Q: What is the target, and what is the starting design?

A: The target is methionine--tRNA ligase, possibly just one domain of it, and the binder is an 86-residue minibinder. Every structure and binding outcome here is computed rather than measured.

Target sequence: MPEEASYKDFKKLDIRIGTIKICEKVEGSDKLYRLKVDCGEDELRQILSSLVDYYSAEELVGKVIPVIVNLKPAKIFGEMSYGMLLAAEIDDKCVLLTTDKPIENGAKIT

Starting binder sequence: GKYSEEDRKILREFIEKAKKAKDADEVKEIAMEFYDVVKEKGSKELKKEGKAVFNPFTDEYIASRGNEEKLKKNAEILIKNLEKLQ

Computed backbone of the complex, before any changes:
């Protein structure tokens, strides 16, 4: 049974708008892409994401998406992941979220 | 079988750790440590078969996206697959 979250719990997450700049398959994985995401930072943010079954790399490059940027870094297939994309899932569907109107990379989600 | 004494010690250690893990996040950390240890100390045979167990576990862990039922099933599969290597 999920507990109710407080506003303080929500504020622990730092969620920013980013644009996917590079998308490549991860060696050894059947499901993961390596993404390089422009979150308005000095360097692109590397994120590993399980999207191979749902999107081609061509579809992903240029997508504007929300990114949780303050997750604890994870080592996956010998590579580091520094965040997480948000997606909606139901049954066998996994669909990314995007912005309704143009907004700069790095914009904070509240 | 094919495995050295050190290989068997590695497998036994990590199977025991995984069985004692309190949740799926701990199982994932144990699986990562197992893979690192096998890359450094495992025989050629254990590196190959260890990868064949580790890679699908990691894919399913990430693909589960925190779903508790899927995470628990994936952890059980990891343990059973490691036991099959013994």
């Amino acid at each position: 049974m999920p507990e109710e979250a407080s506003y303080k719990d929500f504020k622990k997450l730092d969620i920013r708008i980013g644009t996917i700049k590079i998308c490549e398959k991860v060696e050894g994985s059947d499901k993961l892409y390596r993404l390089k995401v422009d979150c308005g930072e000095d360097e692109l943010r590397q994120i590993l994401s399980s999207l191979v079954d749902y999107y081609s790399a061509e579809e992903l490059v240029g997508k504007v998406i929300p990114v949780i940027v303050n997750l604890k870094p994870a080592k996956i297939f010998g590579e580091m992941s520094y965040g997480m994309l948000l997606a909606a899932e139901i049954d066998d569907k996994c669909v990314l979220l995007t912005t309704d109107k143009p907004i700069e990379n790095g914009a904070k989600i509240t | 079988g094919k495995y050295s004494e050190e290989d068997r010690k590695i497998l036994r250690e990590f199977i025991e750790k995984a069985k004692k893990a309190k949740d799926a996040d701990e199982v994932k950390e144990i699986a990562m440590e197992f893979y690192d240890v096998v890359k450094e100390k495992g025989s050629k045979e254990l590196k190959k078969e260890g990868k064949a167990v580790f890679n699908p576990f990691t894919d399913e862990y990430i693909a589960s996206r925190g779903n508790e039922e899927k995470l628990k099933k994936n952890a059980e599969i990891l343990i059973k697959n490691l036991e099959k290597l013994q």

Q: How does the binder sit?

A: Mainly on its third helix. Binder Asn55, Thr58 and Asp59 lie against target Phe77, with Asn55 also hydrogen bonding to the target's Gly28 backbone. Asp59 hydrogen bonds to target Ser29 and the Asp30 backbone, close to Asp30's like charge. Binder Glu60 pairs with target Lys31, and Ile62 rests on target Leu32 and Ile76. From the second helix, Met32 touches target Lys75, while Arg65, in a loop, reaches target Ser50 and Glu89. This is the first reference, the best design so far, against which mutations are judged.

Q: What happens with binder Glu60 to Asp and Arg65 to Ile together?

A: The design is predicted to bind more weakly. In the reference, Glu60 forms a salt bridge with target Lys31, while Arg65 forms one with target Glu89 and hydrogen bonds to the Ser50 backbone. Aspartate has less reach and isoleucine no charge, but the pose is uncertain and neither mutation can be singled out.

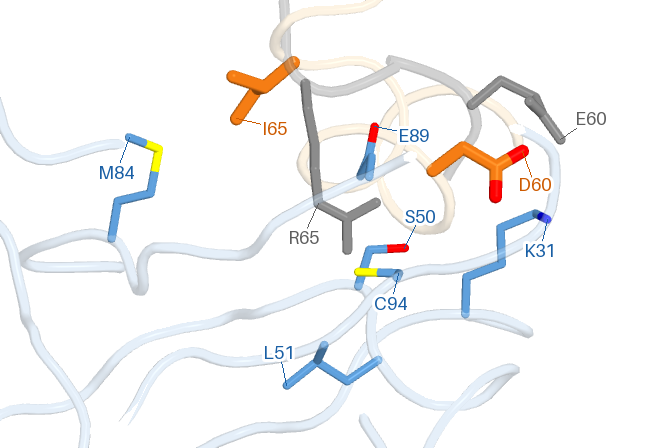
Glu60 to Asp and Arg65 to Ile on the reference pose near target Lys31, Ser50 and Glu89, with old side chains gray, new ones orange and target residues blue. Dashes in these pictures mark polar contacts in a single prediction; the description keeps to bonds found in a majority of the models.

Q: And Arg65 to Val alone?

A: Predicted binding is weaker, with no reliable pose. Valine's short hydrocarbon side chain could supply neither the salt bridge nor the hydrogen bond, a plausible reason.

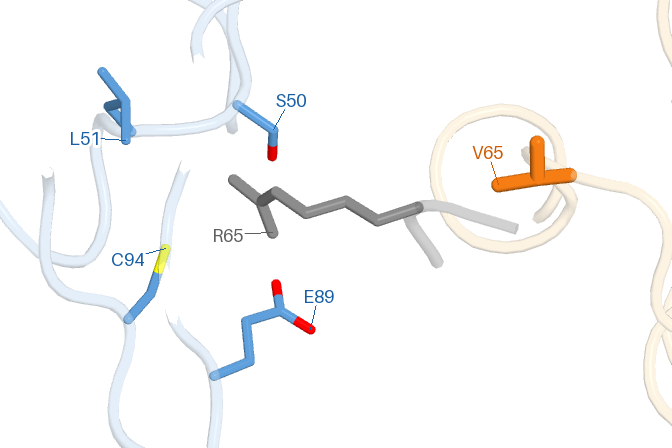
Arg65 to Val on the reference pose, beside target Ser50 and Glu89.

Q: What about Arg65 to Phe?

A: This too is predicted to bind more weakly. Its placement is unsettled, but the result suggests that bulk cannot stand in for arginine's charge and hydrogen bonding.

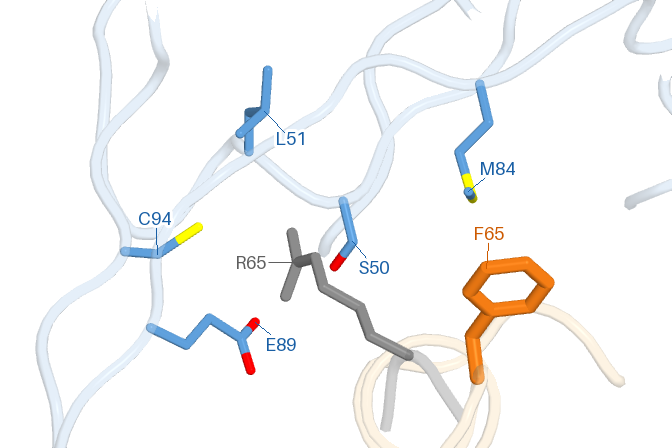
Arg65 to Phe on the reference pose, near target Ser50, Glu89 and Cys94.

Q: How does Asp36 to Glu fare, on the second helix?

A: The prediction is weaker binding. Asp36 has no steady contact with the target in this reference, and the longer acid yields no trustworthy pose, so contacts do not explain the result.

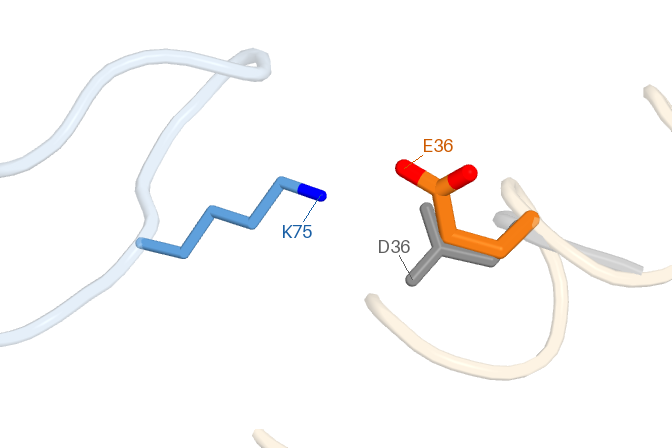
Asp36 to Glu on the reference pose, with target Lys75.

Q: And Asp36 to Gln?

A: Again the design is expected to bind more weakly, and its pose is doubtful. Losing the charge cannot account for both results, since glutamate keeps it.

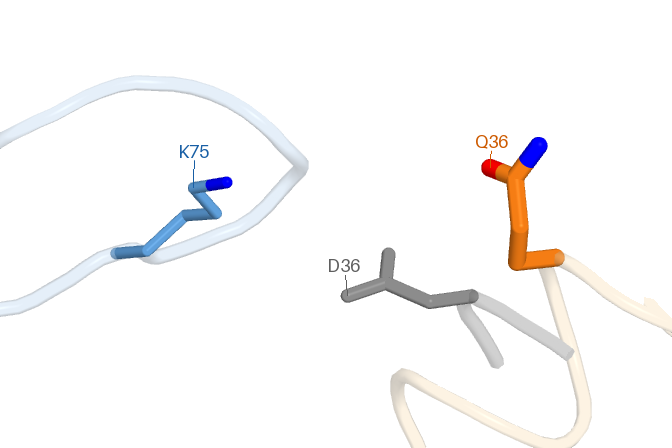
Asp36 to Gln, with target Lys75.

Q: What does Asp59 to Lys do on the third helix?

A: It weakens predicted binding. Lysine would remove the like-charge pairing with target Asp30, but it cannot accept hydrogen bonds as aspartate can, and it brings a positive charge near target Lys31. Those costs are inferred, as no dependable pose emerges.

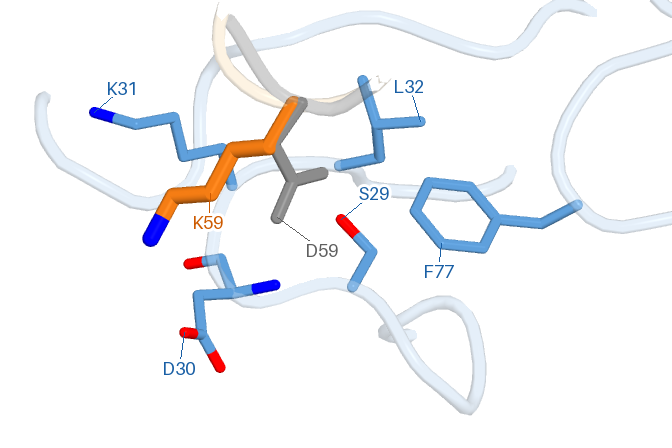
Asp59 to Lys on the reference pose, among target Ser29, Asp30, Lys31 and Phe77.

Q: What about Asn55 to Gln with Glu60 to Tyr?

A: The pair is predicted to bind more weakly. A longer amide might misplace Asn55's hydrogen bond to the target's Gly28 backbone, and tyrosine cannot form Glu60's salt bridge with target Lys31. The pose is unresolved, and either mutation could be responsible.

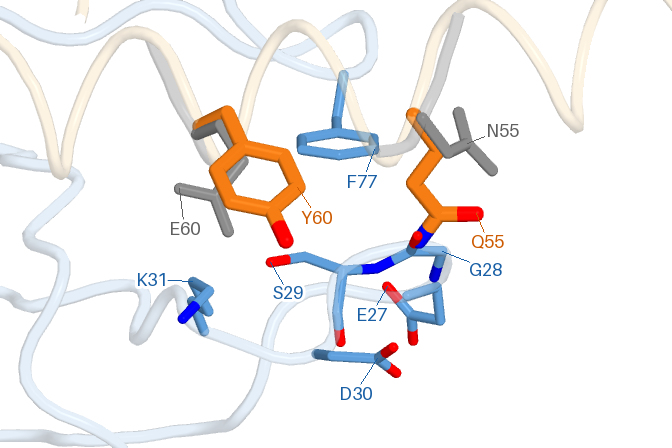
Asn55 to Gln and Glu60 to Tyr on the reference pose, near target Gly28, Lys31 and Phe77.

Q: And Ala63 to Phe, on the same helix?

A: Binding is predicted to weaken. Ala63 only grazes target Lys31, Ser50 and Glu89. A large ring may crowd this polar patch, though the model cannot place the design with confidence.

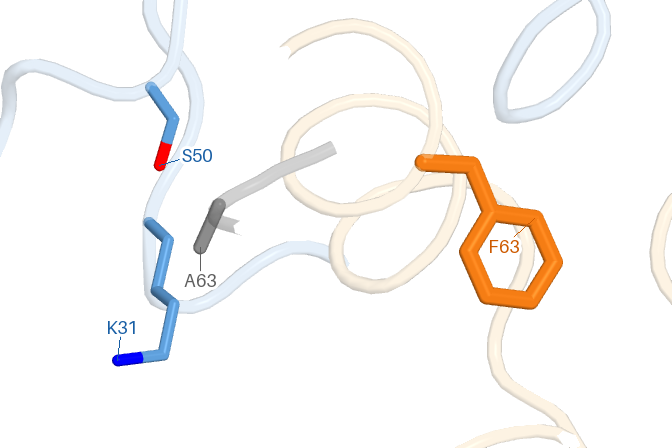
Ala63 to Phe on the reference pose, beside target Lys31 and Ser50.

Q: What comes of Met32 to Glu, on the second helix?

A: This design is predicted to bind more tightly and becomes the reference. Methionine only rests against target Lys75, whereas glutamate touches Lys75 and Ile76 and hydrogen bonds to the backbone of target Phe77 and Gly78. Elsewhere, binder Lys28 gains a hydrogen bond to the Lys75 backbone, Asp36 a salt bridge with Lys75, and Phe54 a contact with Phe77. Arg65 loses its hydrogen bond and salt bridge, so a firmer hold around Lys75 apparently outweighs that cost.

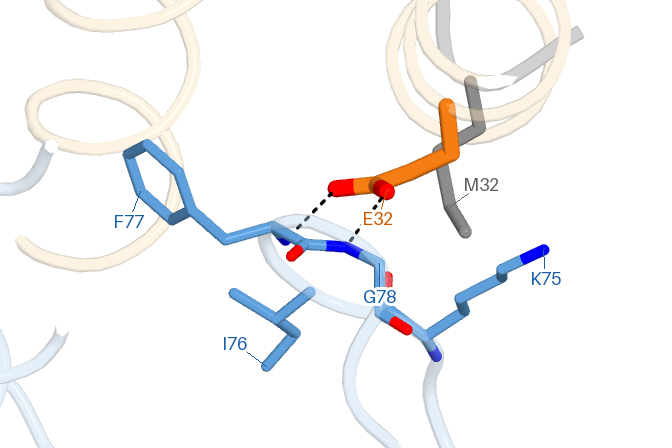
Met32 to Glu, with target Lys75, Ile76, Phe77 and Gly78.

Q: With Glu32 in place, what does binder Phe54 to His do?

A: Predicted binding becomes much weaker. Phe54, on the third helix, lies against target Phe77. Histidine's smaller, more polar ring probably suits that hydrophobic contact poorly, although its pose is uncertain.

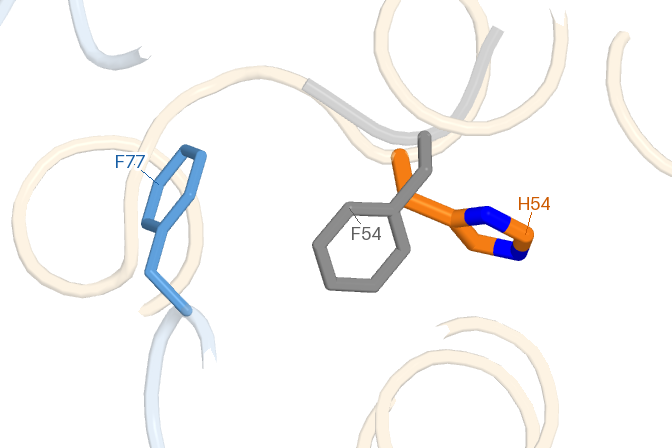
Phe54 to His on the reference pose, beside target Phe77.

Q: And binder Glu32 to Lys?

A: The design is predicted to bind far more weakly, without a reliable pose. Lysine cannot accept hydrogen bonds from the target backbone as glutamate can, and it may repel target Lys75.

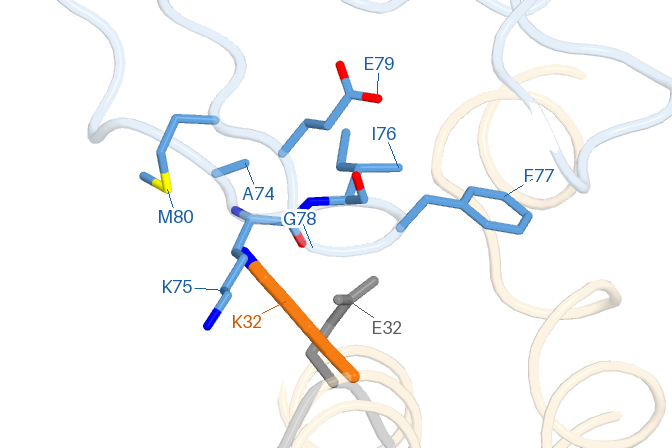
Glu32 to Lys on the reference pose, along target Lys75 to Gly78.

Q: How about binder Phe54 to Gln?

A: Much weaker binding is expected, and the placement is unclear. Glutamine offers target Phe77 no ring at all. Together with histidine, it suggests that this position needs a large nonpolar side chain.

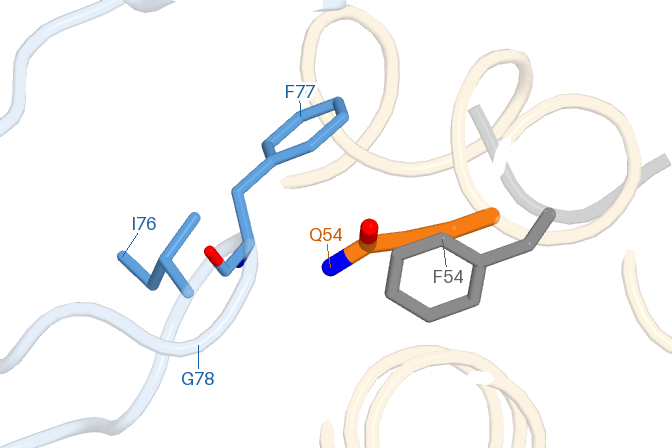
Phe54 to Gln on the reference pose, near target Ile76, Phe77 and Gly78.

Q: What if Asp36 to Phe accompanies Phe54 to His?

A: That design is predicted to bind far more weakly and has no settled pose. Phenylalanine cannot keep Asp36's salt bridge with target Lys75, but His54 alone already causes a large drop, so the cost of Phe36 is unknown.

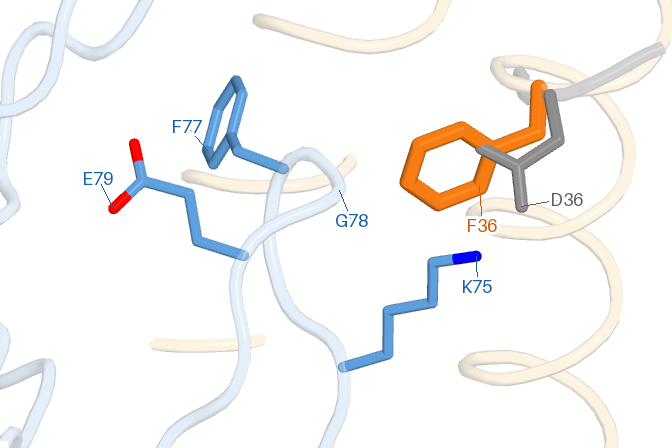
Asp36 to Phe on the reference pose, near target Lys75 and Phe77.

Q: What about Ile62 to Ala, on the third helix?

A: The prediction is tighter binding, making this the reference, with Glu32 and Ala62. Isoleucine touches target Leu32 and Ile76, while alanine keeps only Leu32. However, binder Arg65 regains its hydrogen bond to the target's Ser50 backbone and its salt bridge with Glu89. The smaller side chain may let this end of the helix settle better.

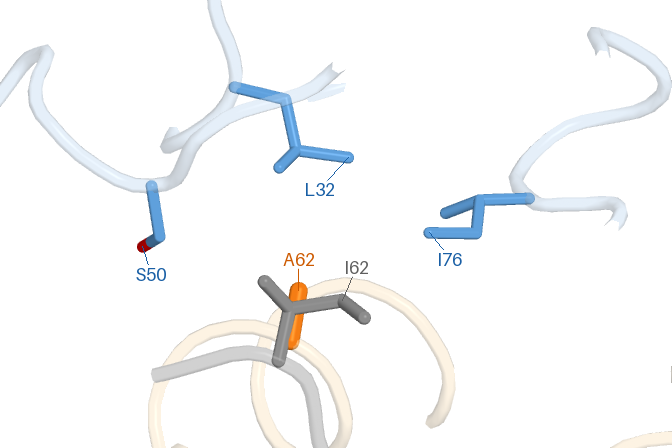
Ile62 to Ala, with target Leu32, Ser50 and Ile76.

Q: How do Phe54 to His and Asp59 to Glu fare together?

A: They are predicted to bind much more weakly. His54 alters the ring that meets target Phe77, and Glu59 lengthens the acid that bonds to target Ser29 and Asp30. The pose is unreliable, and since His54 is costly alone in an earlier design, this says little about Glu59.

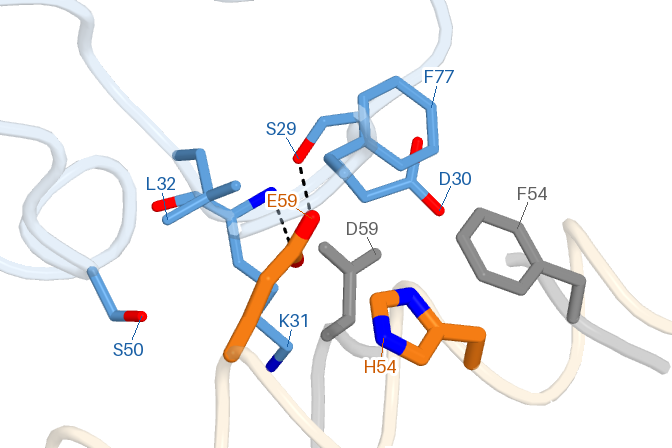
Asp59 to Glu and Phe54 to His, with target Ser29, Asp30, Lys31 and Phe77.

Q: And Arg65 to Glu?

A: Predicted binding falls sharply. Glutamate would face target Glu89 with a like charge and could not donate arginine's hydrogen bond to Ser50. No firm pose confirms this, but it fits the other substitutions here.

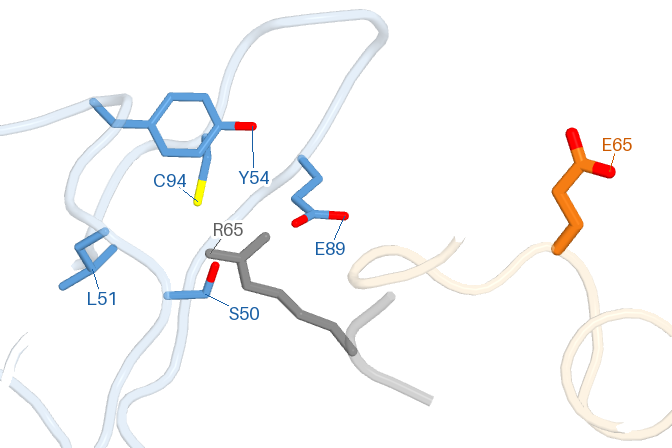
Arg65 to Glu on the reference pose, near target Ser50 and Glu89.

Q: What about binder Lys28 to Phe, on the second helix, with Asp59 to Glu?

A: This design is predicted to bind much more tightly, and both mutations are kept. Phe28 trades lysine's hydrogen bond to the target's Lys75 backbone for nonpolar contact with Ala74 and Ile76. Glu59 keeps the hydrogen bonds to target Ser29 and Asp30, adds contact with Leu32, and no longer shows the close like-charge pairing.

Binder Glu32 gives up target Ile76 and its Phe77 and Gly78 backbone bonds for one to the Lys75 backbone, while binder Tyr35 and Phe54 now lie against Lys75. Better hydrophobic cover and less repulsion may both help, but neither mutation is tested alone.

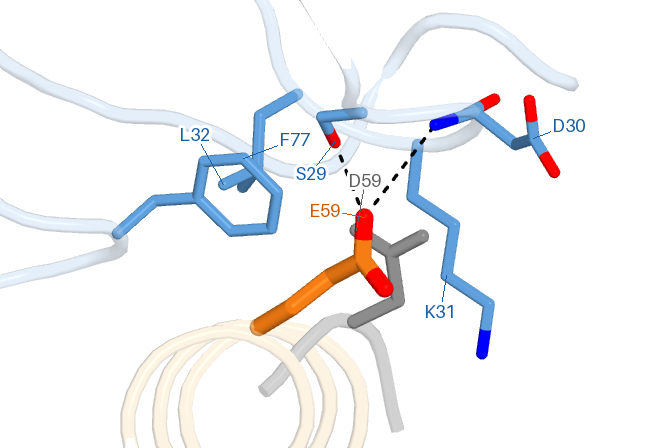
Asp59 to Glu, with target Ser29, Asp30, Lys31, Leu32 and Phe77.

Q: Which design is best overall?

A: That last one, carrying Lys28 to Phe, Met32 to Glu, Asp59 to Glu and Ile62 to Ala. It is predicted to bind far more tightly than the start, with a confidently modeled interface.

Final binder sequence: GKYSEEDRKILREFIEKAKKAKDADEVFEIAEEFYDVVKEKGSKELKKEGKAVFNPFTEEYAASRGNEEKLKKNAEILIKNLEKLQ

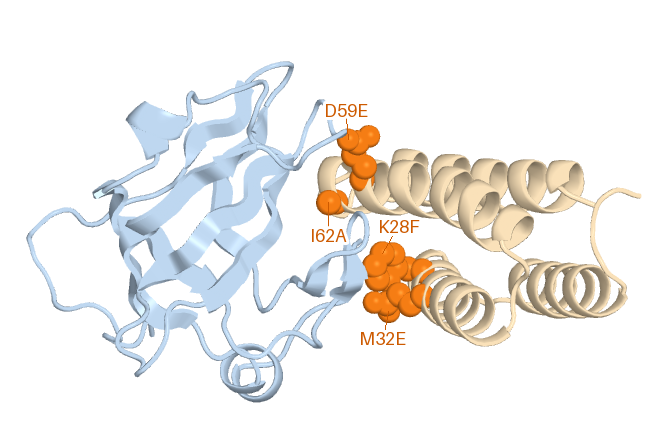
The final complex, with the target pale blue, the binder pale orange and side chains that differ from the start as orange spheres.

Q: What does this target want from a binder?

A: The predictions favor a close hold on target Ala74 to Phe77. Binder Phe28 covers Ala74 and Ile76, Tyr35 and Phe54 lie against Lys75, and Asn55 and Thr58 meet Phe77. Acids complete the hold: binder Glu32 bonds to the Lys75 backbone, Asp36 pairs with its charge, and Glu29 pairs with target Lys72.

Along the rest of the third helix, they favor acids at binder positions 59 and 60, facing target Ser29 to Lys31, and small side chains at 62 and 63. Just beyond, they favor Arg65, which finally bonds to the target's Ser50 backbone and touches Cys94. They disfavor lysine at binder positions 32 and 59, polar replacements for Phe54, glutamate or glutamine at 36, a bulky ring at 63, and hydrophobic or acidic replacements for Arg65.